Stepwise changes to a minibinder against a Microviridae nonstructural protein

The target is a nonstructural protein from Microviridae sp.

Target sequence: MTTRLVLCLYDKKAESYHDPFCVPALGVAFRNLADEVNRRGDGNVLFSHAGDFDLVQLGTFDPESGYLEADQPRIICSLGDLRVRDDPLPASVVSSESGKG

Starting binder sequence: GVTEEDFERFVDARLLYRFLLIQIRMFRAERPNASEEELEALADRLWIDFAEPDFEGFSPEDRAEFKKIFRRRFLAVVRELEAEEQ

The predicted pose of the binder on its target:
């Protein structure tokens, strides 16, 4: 049983928070948002304006107890950080032979 | 055994790099003198949080091999960040 993270997007231009959503882990949010940020399409503001949005954690939710714990909003990252370009990965990330090369 | 190419069929390497970079920077800002043991505990937590669910359909042996690949990627980012400091 896993506490859920309560996340939302903050639109820095509109100065408002979108509706919150729950995920079982931060990696799930990263994957789903990265798909949107990297999906070219007319009207996709997350593709066009990723840097205008922050991913924010608002708290946690325990689905067994029903407890919702609100925390101070904490910025996790800009959605611009989820933009994955065709740039090569750093060699240190891909190559993993021994520690000191 | 499994390969890094096999791993990358389930885990986008660029997204993983970004995820690790963000998470490790946040951790080090809170714990600037974190030990290697604390960093390994972080790697275990991030494996569970980010990658493990994508590998639930594999044997325990293959999942252990994928976890080793994940840990190598984690350590590579740690070393990159240490090099950036000096």
């Amino acid at each position: 049983m896993t506490t859920r993270l309560v996340l939302c997007l903050y639109d820095k231009k509109a100065e408002s928070y979108h509706d919150p959503f729950c995920v079982p882990a931060l990696g799930v949010a990263f994957r789903n948002l990265a798909d949107e940020v990297n999906r070219r399409g007319d009207g996709n503001v997350l593709f066009s304006h990723a840097g205008d949005f922050d991913l924010v954690q608002l708290g946690t939710f325990d689905p067994e107890s029903g407890y919702l714990e609100a925390d101070q909003p904490r910025i996790i990252c800009s959605l611009g950080d989820l933009r994955v370009r065709d740039d090569p990965l750093p060699a240190s990330v891909v190559s993993s032979e021994s520690g000191k090369g | 055994g499994v390969t890094e190419e096999d791993f990358e069929r389930f885990v986008d390497a660029r997204l993983l790099y970004r995820f690790l970079l963000i998470q490790i920077r946040m951790f080090r800002a809170e714990r600037p003198n974190a030990s290697e043991e604390e960093l390994e505990a972080l790697a275990d937590r991030l494996w569970i949080d980010f990658a493990e669910p994508d590998f639930e359909g594999f044997s325990p042996e293959d999942r252990a091999e994928f976890k080793k690949i994940f840990r190598r990627r984690f350590l590579a980012v740690v070393r990159e960040l240490e090099a950036e400091e000096q």

All structures and effects below are computed rather than measured, and real binding may differ.

1. The first step is F19Y/M26K/F50Y. In the starting binder, F19 rests against target L26 and F30, M26 against target I76, and F50 against target G27 and R31. Together, the swaps give an improved predicted affinity, and the variant becomes the incumbent, the design on which further swaps are made. In a shifted pose, Y19 keeps the same partners, K26 hydrogen-bonds to the backbone of target I75, and Y50 covers target L26, G27 and F30, with a main-chain hydrogen bond to G27. Adding polar anchors around a hydrophobic patch may explain the gain, though no swap is isolated.

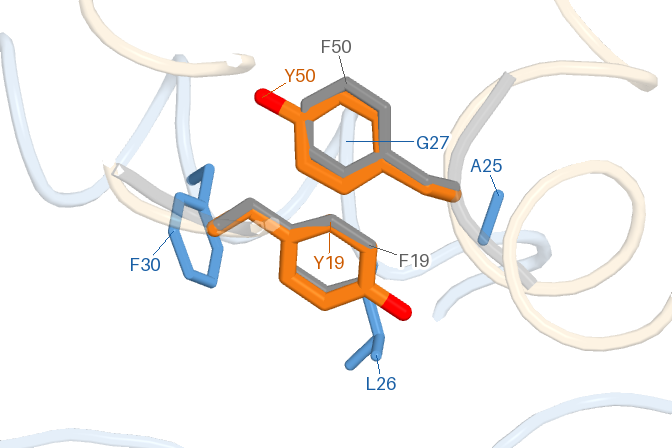
Binder swaps F50Y and F19Y near target A25, L26, G27 and F30, with old side chains gray, new ones orange and target residues blue. In every panel, a dashed line is a polar contact in that particular model; the text goes by what most predictions agree on, which may be fewer bonds.

2. G1S alters the binder's N-terminal residue, which has no stable target contact. Carrying G1S, the design is predicted to bind more strongly and becomes the incumbent. S1 makes no stable contact either. Binder R14 leaves target V84, and binder R18 trades a salt bridge with target D87 for proximity to the like-charged target R85. These changes do not explain the gain.

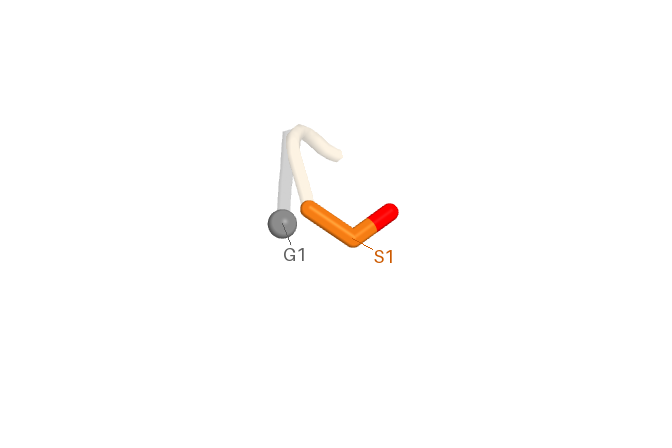
Binder swap G1S, with no target residue near enough to be drawn.

3. K26M/I48S/Y50F restores the starting residues at K26, bonded to target I75, and Y50, lying on target L26, G27 and F30, and also replaces the non-contacting I48. Under this variant, interaction is expected to be strongly disfavoured, and the incumbent stays. The pose shifts, with M26 against target L26 and I76 and F50 against target G27 and R31. Losing the hydrogen bonds to target I75 and G27 is a plausible cause.

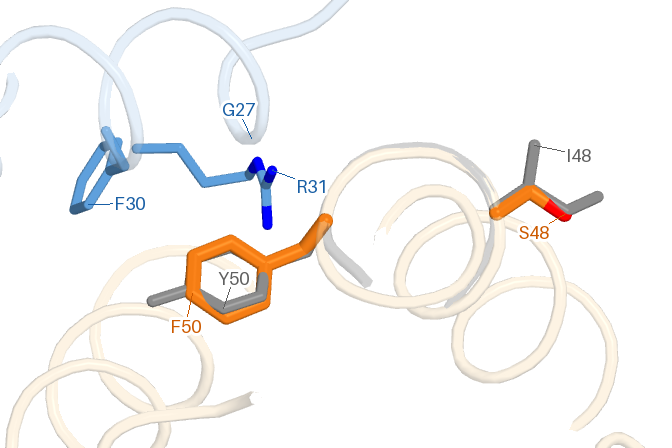
Binder swaps Y50F and I48S, with target G27, F30 and R31.

4. K26E/E84F reverses the charge of the lysine bonded to target I75 and replaces E84, which has no steady partner. Introduced into the binder, the pair severely compromises predicted affinity and is dropped. E26 forms a salt bridge with target R74 in a different pose, while F84 stays unengaged. The new ion pair apparently cannot make up for the arrangement it displaces.

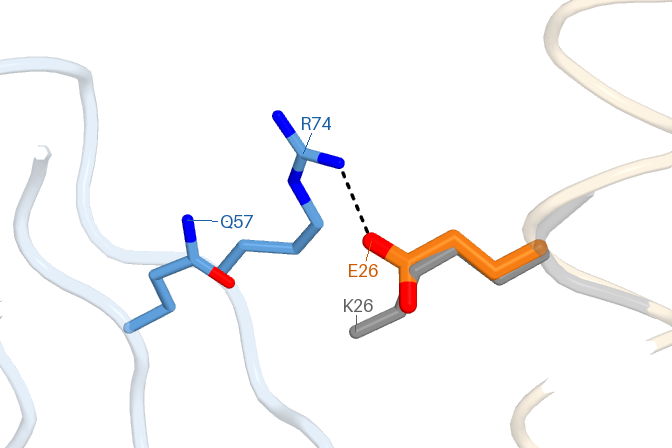
Binder swap K26E, with target Q57 and R74.

5. K26Q changes only the lysine that bonds to the backbone of target I75. With this swap, the design is predicted to be a far weaker binder than the incumbent. Q26 merely grazes target R74, and the backbone bond is gone. Glutamine can donate a hydrogen bond, but it is shorter and uncharged, so lysine's reach or charge probably matters here.

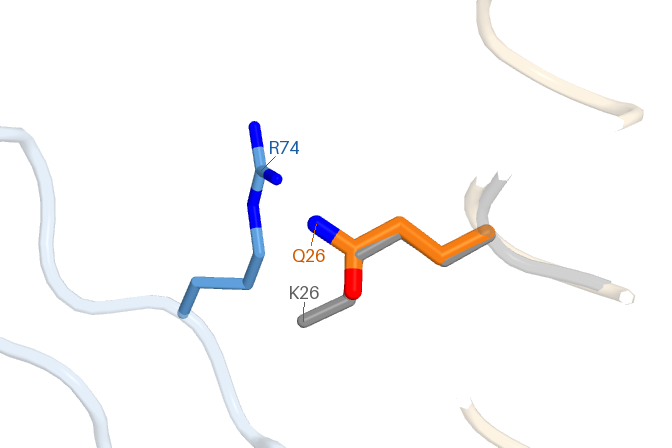
Binder swap K26Q beside target R74.

6. Y17N/K26M replaces Y17, which has no steady contact in the incumbent, and again the lysine bonded to target I75. Interaction is expected to be heavily disfavoured, and neither swap is kept. N17 is unengaged, M26 leans on target I76, and the pose shifts, taking binder L15 off target R31. Methionine's side chain cannot donate the hydrogen bond, which fits the other losses at this position, although Y17N may contribute.

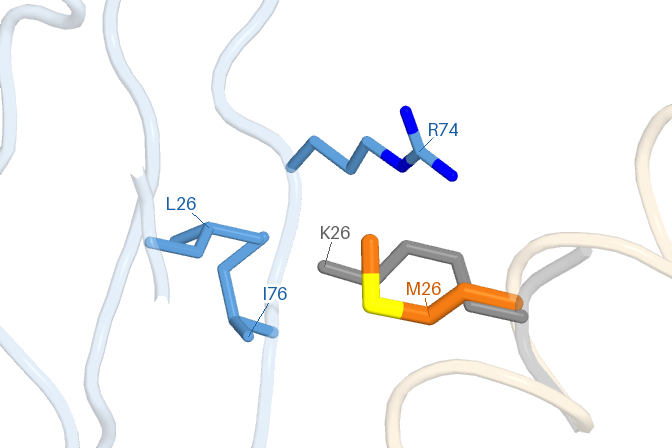
Binder swap K26M, with target L26, R74 and I76.

7. I48A/E84D shortens two binder side chains, neither in lasting contact with the target. These swaps give a lower predicted affinity, and the incumbent stands. The new residues make no lasting contact either, so the interface offers no explanation. Aspartate suits helices less well than glutamate, and a cost to the binder's own fold is possible.

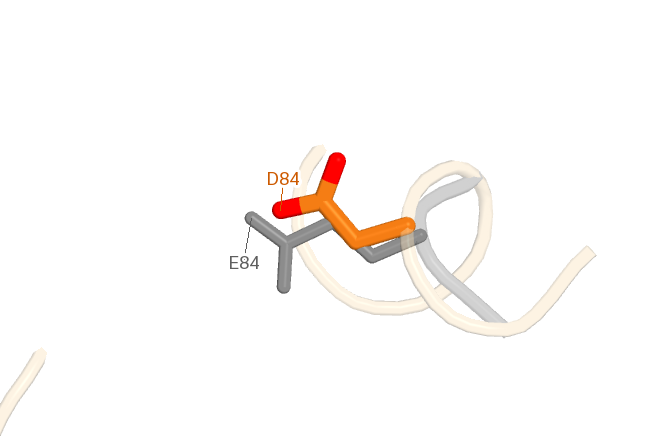
Binder swap E84D, with no target residue within drawing range.

8. I22D/E84N changes I22, which sits against target D81, and the non-contacting E84. Carrying both, the binder is modelled as much weaker than the incumbent. D22 only brushes target I76. Binder R18 gains a salt bridge with target D81, but binder R18 and Q23 lose their hydrogen bonds to the backbone of target R83 and I76, respectively. A carboxylate placed near the acidic D81 is probably repelled and may unsettle its neighbours.

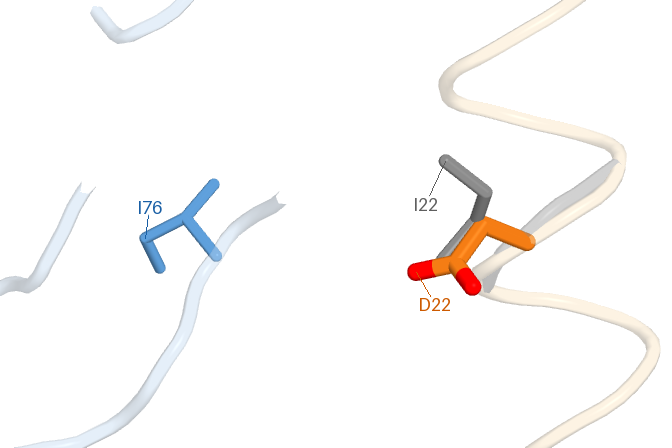
Binder swap I22D beside target I76.

9. K26H/D49S/E84H replaces the lysine bonded to target I75, the aspartate whose main chain bonds to that of target L26, and the unengaged E84. Under this variant, predicted interaction is sharply disfavoured, and the incumbent remains. S49 keeps the main-chain bond, which needs no particular side chain, while neither histidine finds a steady partner. Loss of the lysine is a likely cause, given step 5.

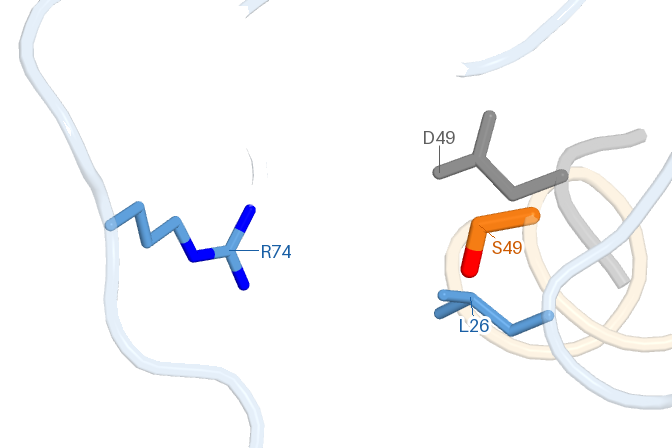
Binder swap D49S, with target L26 and R74.

10. L15R/P53Y/K67E alters L15, nestled against target F30, R31 and A34, along with P53, which lies on target P24 and A25, and the non-contacting K67. The swaps greatly compromise computed affinity and are discarded. No reliable pose emerges, so new contacts cannot be assigned. A charge in leucine's largely nonpolar site or a bulky ring at position 53 could be responsible.

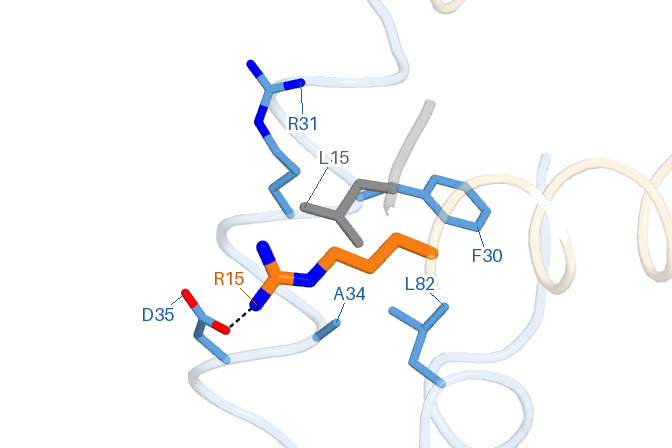
Binder swap L15R, with target F30, R31, A34, D35 and L82.

11. Y19V exchanges the tyrosine that lies against target L26 and F30. With valine here, the design is predicted to bind far more weakly than the incumbent. The binder can no longer be placed with confidence. Valine is hydrophobic but short and branched, so the site probably needs the reach and broad face of an aromatic ring.

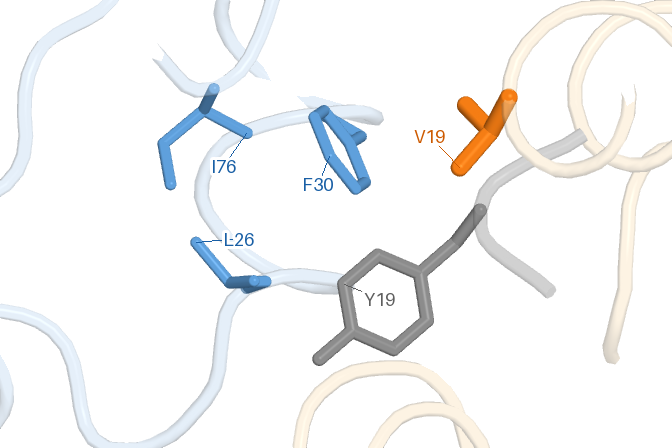
Binder swap Y19V, with target L26, F30 and I76.

12. Y17F/Y50V changes Y17, still without a steady partner, and Y50, which spans target L26, G27 and F30. Interaction is expected to be strongly disfavoured, and the pair is set aside. The predicted pose is too uncertain to give contacts. Y17F removes only a hydroxyl, so loss of the interface ring at position 50 is the likelier cause, though it is not tested alone.

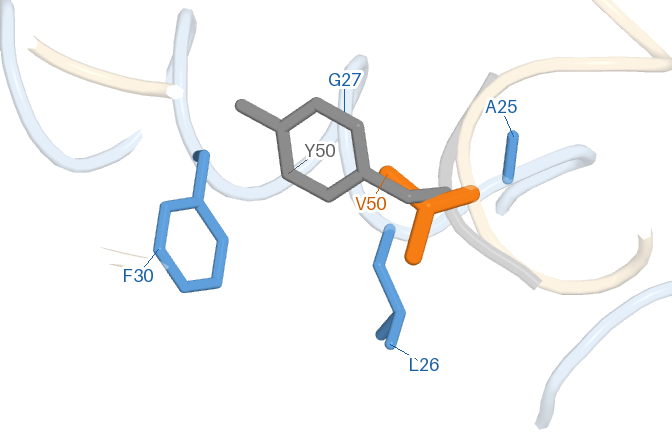
Binder swap Y50V overlaid on the incumbent's pose, with target A25, L26, G27 and F30.

13. E38D/I48A modifies two residues of binder helix 3 that lack stable target contacts. Introduced together, they leave predicted affinity about the same, and the incumbent is retained. Neither new residue engages the target, although binder E80 now meets target P90. The apparent tolerance of I48A points to E84D as the likelier liability in step 7.

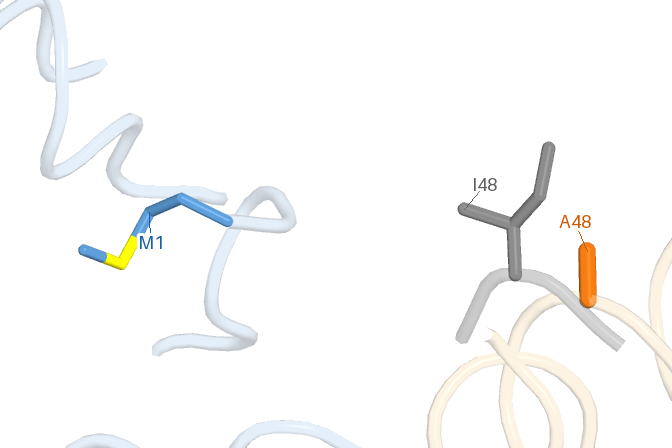
Binder swap I48A, with target M1.

14. L15A trims the leucine that contacts target F30, R31 and A34. Carrying L15A, the binder is expected to be far weaker than the incumbent. No dependable pose is found. Because alanine is well suited to helices, the loss probably reflects missing hydrophobic bulk against the target helix more than damage to the binder's fold.

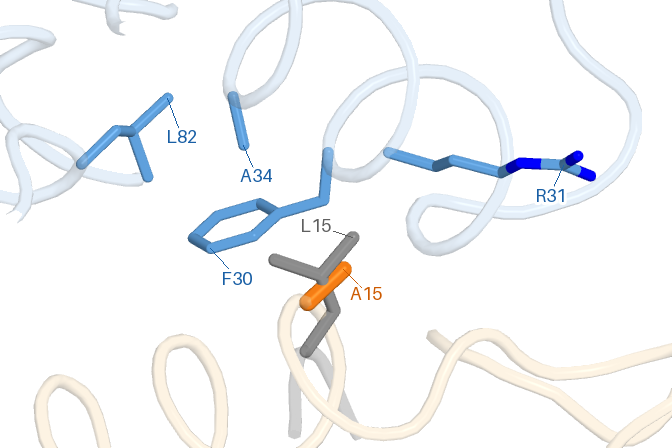
Binder swap L15A, with target F30, R31, A34 and L82.

15. A13P/D54E changes A13, which has no steady contact, and D54, which forms a salt bridge with target R31. Under this variant, interaction is predicted to be favoured, and it becomes the incumbent. E54 keeps the salt bridge and also rests on target V28, while P13 just grazes target L89. Glutamate's extra methylene may add packing without sacrificing the ion pair, but the proline's share is unknown.

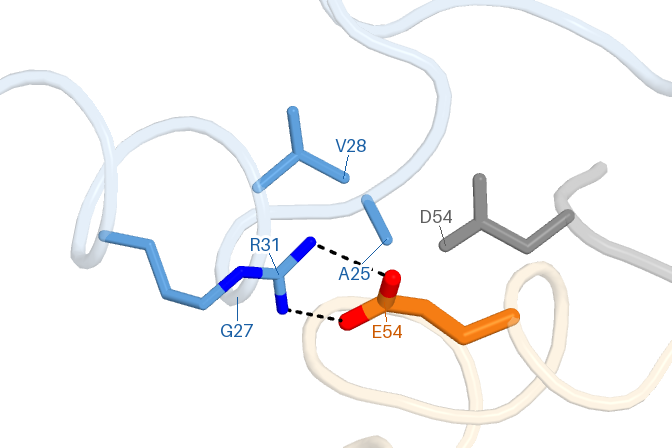
Binder swap D54E, with target A25, G27, V28 and R31.

16. Y17F/Y50L replaces Y17, which now lies along target L89, P90 and V93, and Y50, still on target L26, G27 and F30. The pair gives a severely reduced predicted affinity and is not kept. The complex has no trustworthy pose. Alongside step 12, this suggests that even a larger aliphatic residue cannot replace the ring at position 50, with the caveat that both variants carry Y17F.

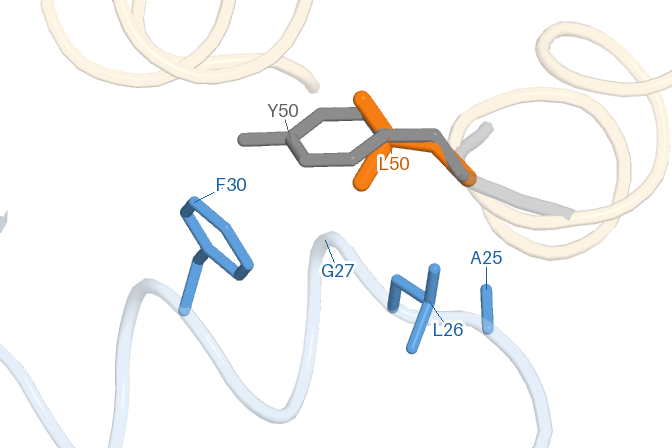
Binder swap Y50L overlaid on the incumbent's pose, with target A25, L26, G27 and F30.

17. R18I/P53G replaces R18, which bonds to the backbone of target R83 and lies against target R85, and P53, which sits on target P24 and A25. With these swaps, the design is predicted to be a stronger binder and becomes the incumbent. I18 settles against target D81, and G53 only skims the proline's former partners. Relief of repulsion between the arginines may outweigh the lost contacts, though the swaps are not separated.

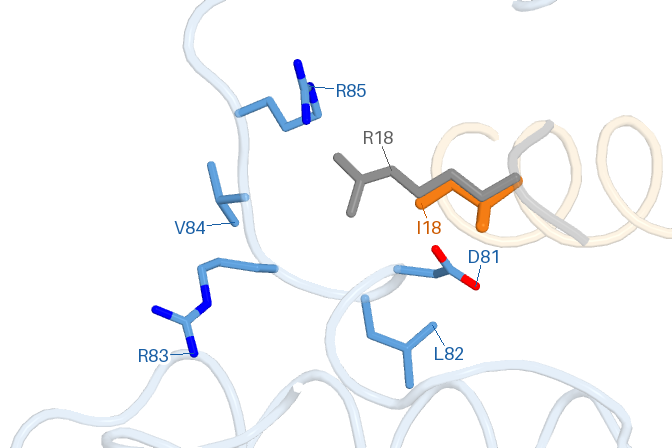
Binder swap R18I, with target D81, L82, R83, V84 and R85.

18. E4Y/L15R/I22N alters E4, in marginal contact with target S96 and S98, together with L15 on target F30, R31 and A34, and I22 on target D81. Modelled interaction is greatly disfavoured, and the incumbent holds. Y4 meets target E97 and N22 hydrogen-bonds to target D81, while R15 keeps target F30 and A34 but loses R31. Repulsion from that arginine may contribute, and the new polar bond may not repay the loss of nonpolar packing.

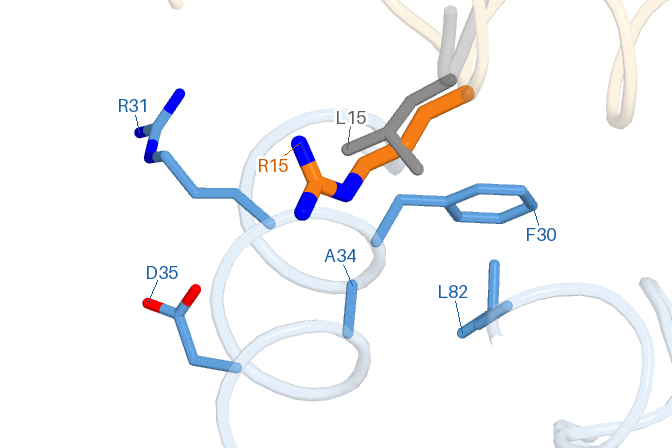
Binder swap L15R near target F30, R31, A34, D35 and L82.

19. E56Q neutralises a binder loop residue that touches and hydrogen-bonds to target T2. Introduced into the binder, it leaves predicted affinity essentially conserved and is not adopted. Q56 still touches T2 but lacks the hydrogen bond, suggesting that neither this bond nor the charge contributes much.

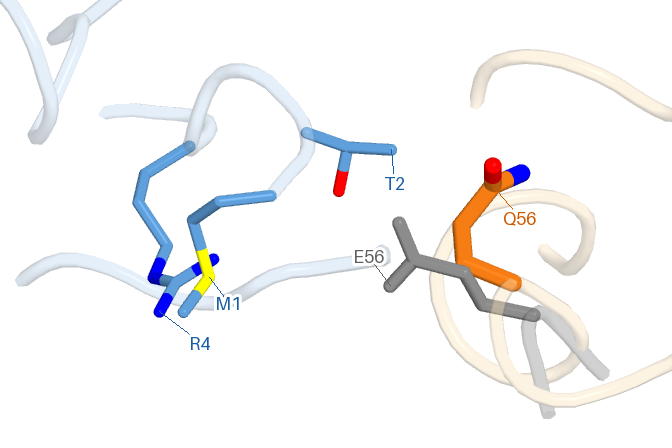
Binder swap E56Q, with target M1, T2 and R4.

The best design is the incumbent from step 17, carrying G1S/A13P/R18I/F19Y/M26K/F50Y/P53G/D54E. It is predicted to bind far better than the starting design, with a confidently modelled interface.

Final binder sequence: SVTEEDFERFVDPRLLYIYLLIQIRKFRAERPNASEEELEALADRLWIDYAEGEFEGFSPEDRAEFKKIFRRRFLAVVRELEAEEQ

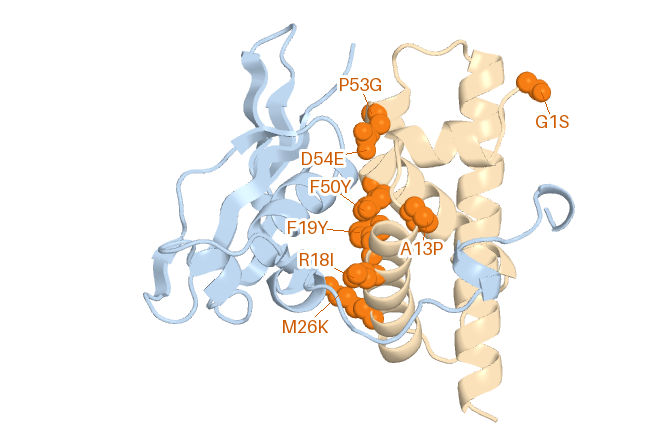
The whole final complex, with the target pale blue, the binder pale orange and side chains that differ from the start as orange spheres.

The predictions favour a binder that covers the target helix from L26 to A34 with leucine at binder position 15 and aromatic rings, here tyrosines, at 19 and 50. Single swaps support the first two, whereas the evidence for position 50 comes from combinations. Around this core, binder D49 and Y50 form main-chain bonds with target L26 and G27, and an acidic residue at 54, here glutamate, pairs with target R31.

Beside the core, the favoured design sets isoleucines 18 and 22 against target D81 and bonds Q23 to the backbone of target I76. Lysine is preferred at binder position 26, although its earlier bond to target I75 is not among the final design's steady contacts. The predictions argue against small side chains at binder positions 15 and 19 and against replacing K26. Less directly, they disfavour arginine at 15 or 18, near the target's own arginines, as well as aspartate or asparagine at 22 and aliphatic residues at 50.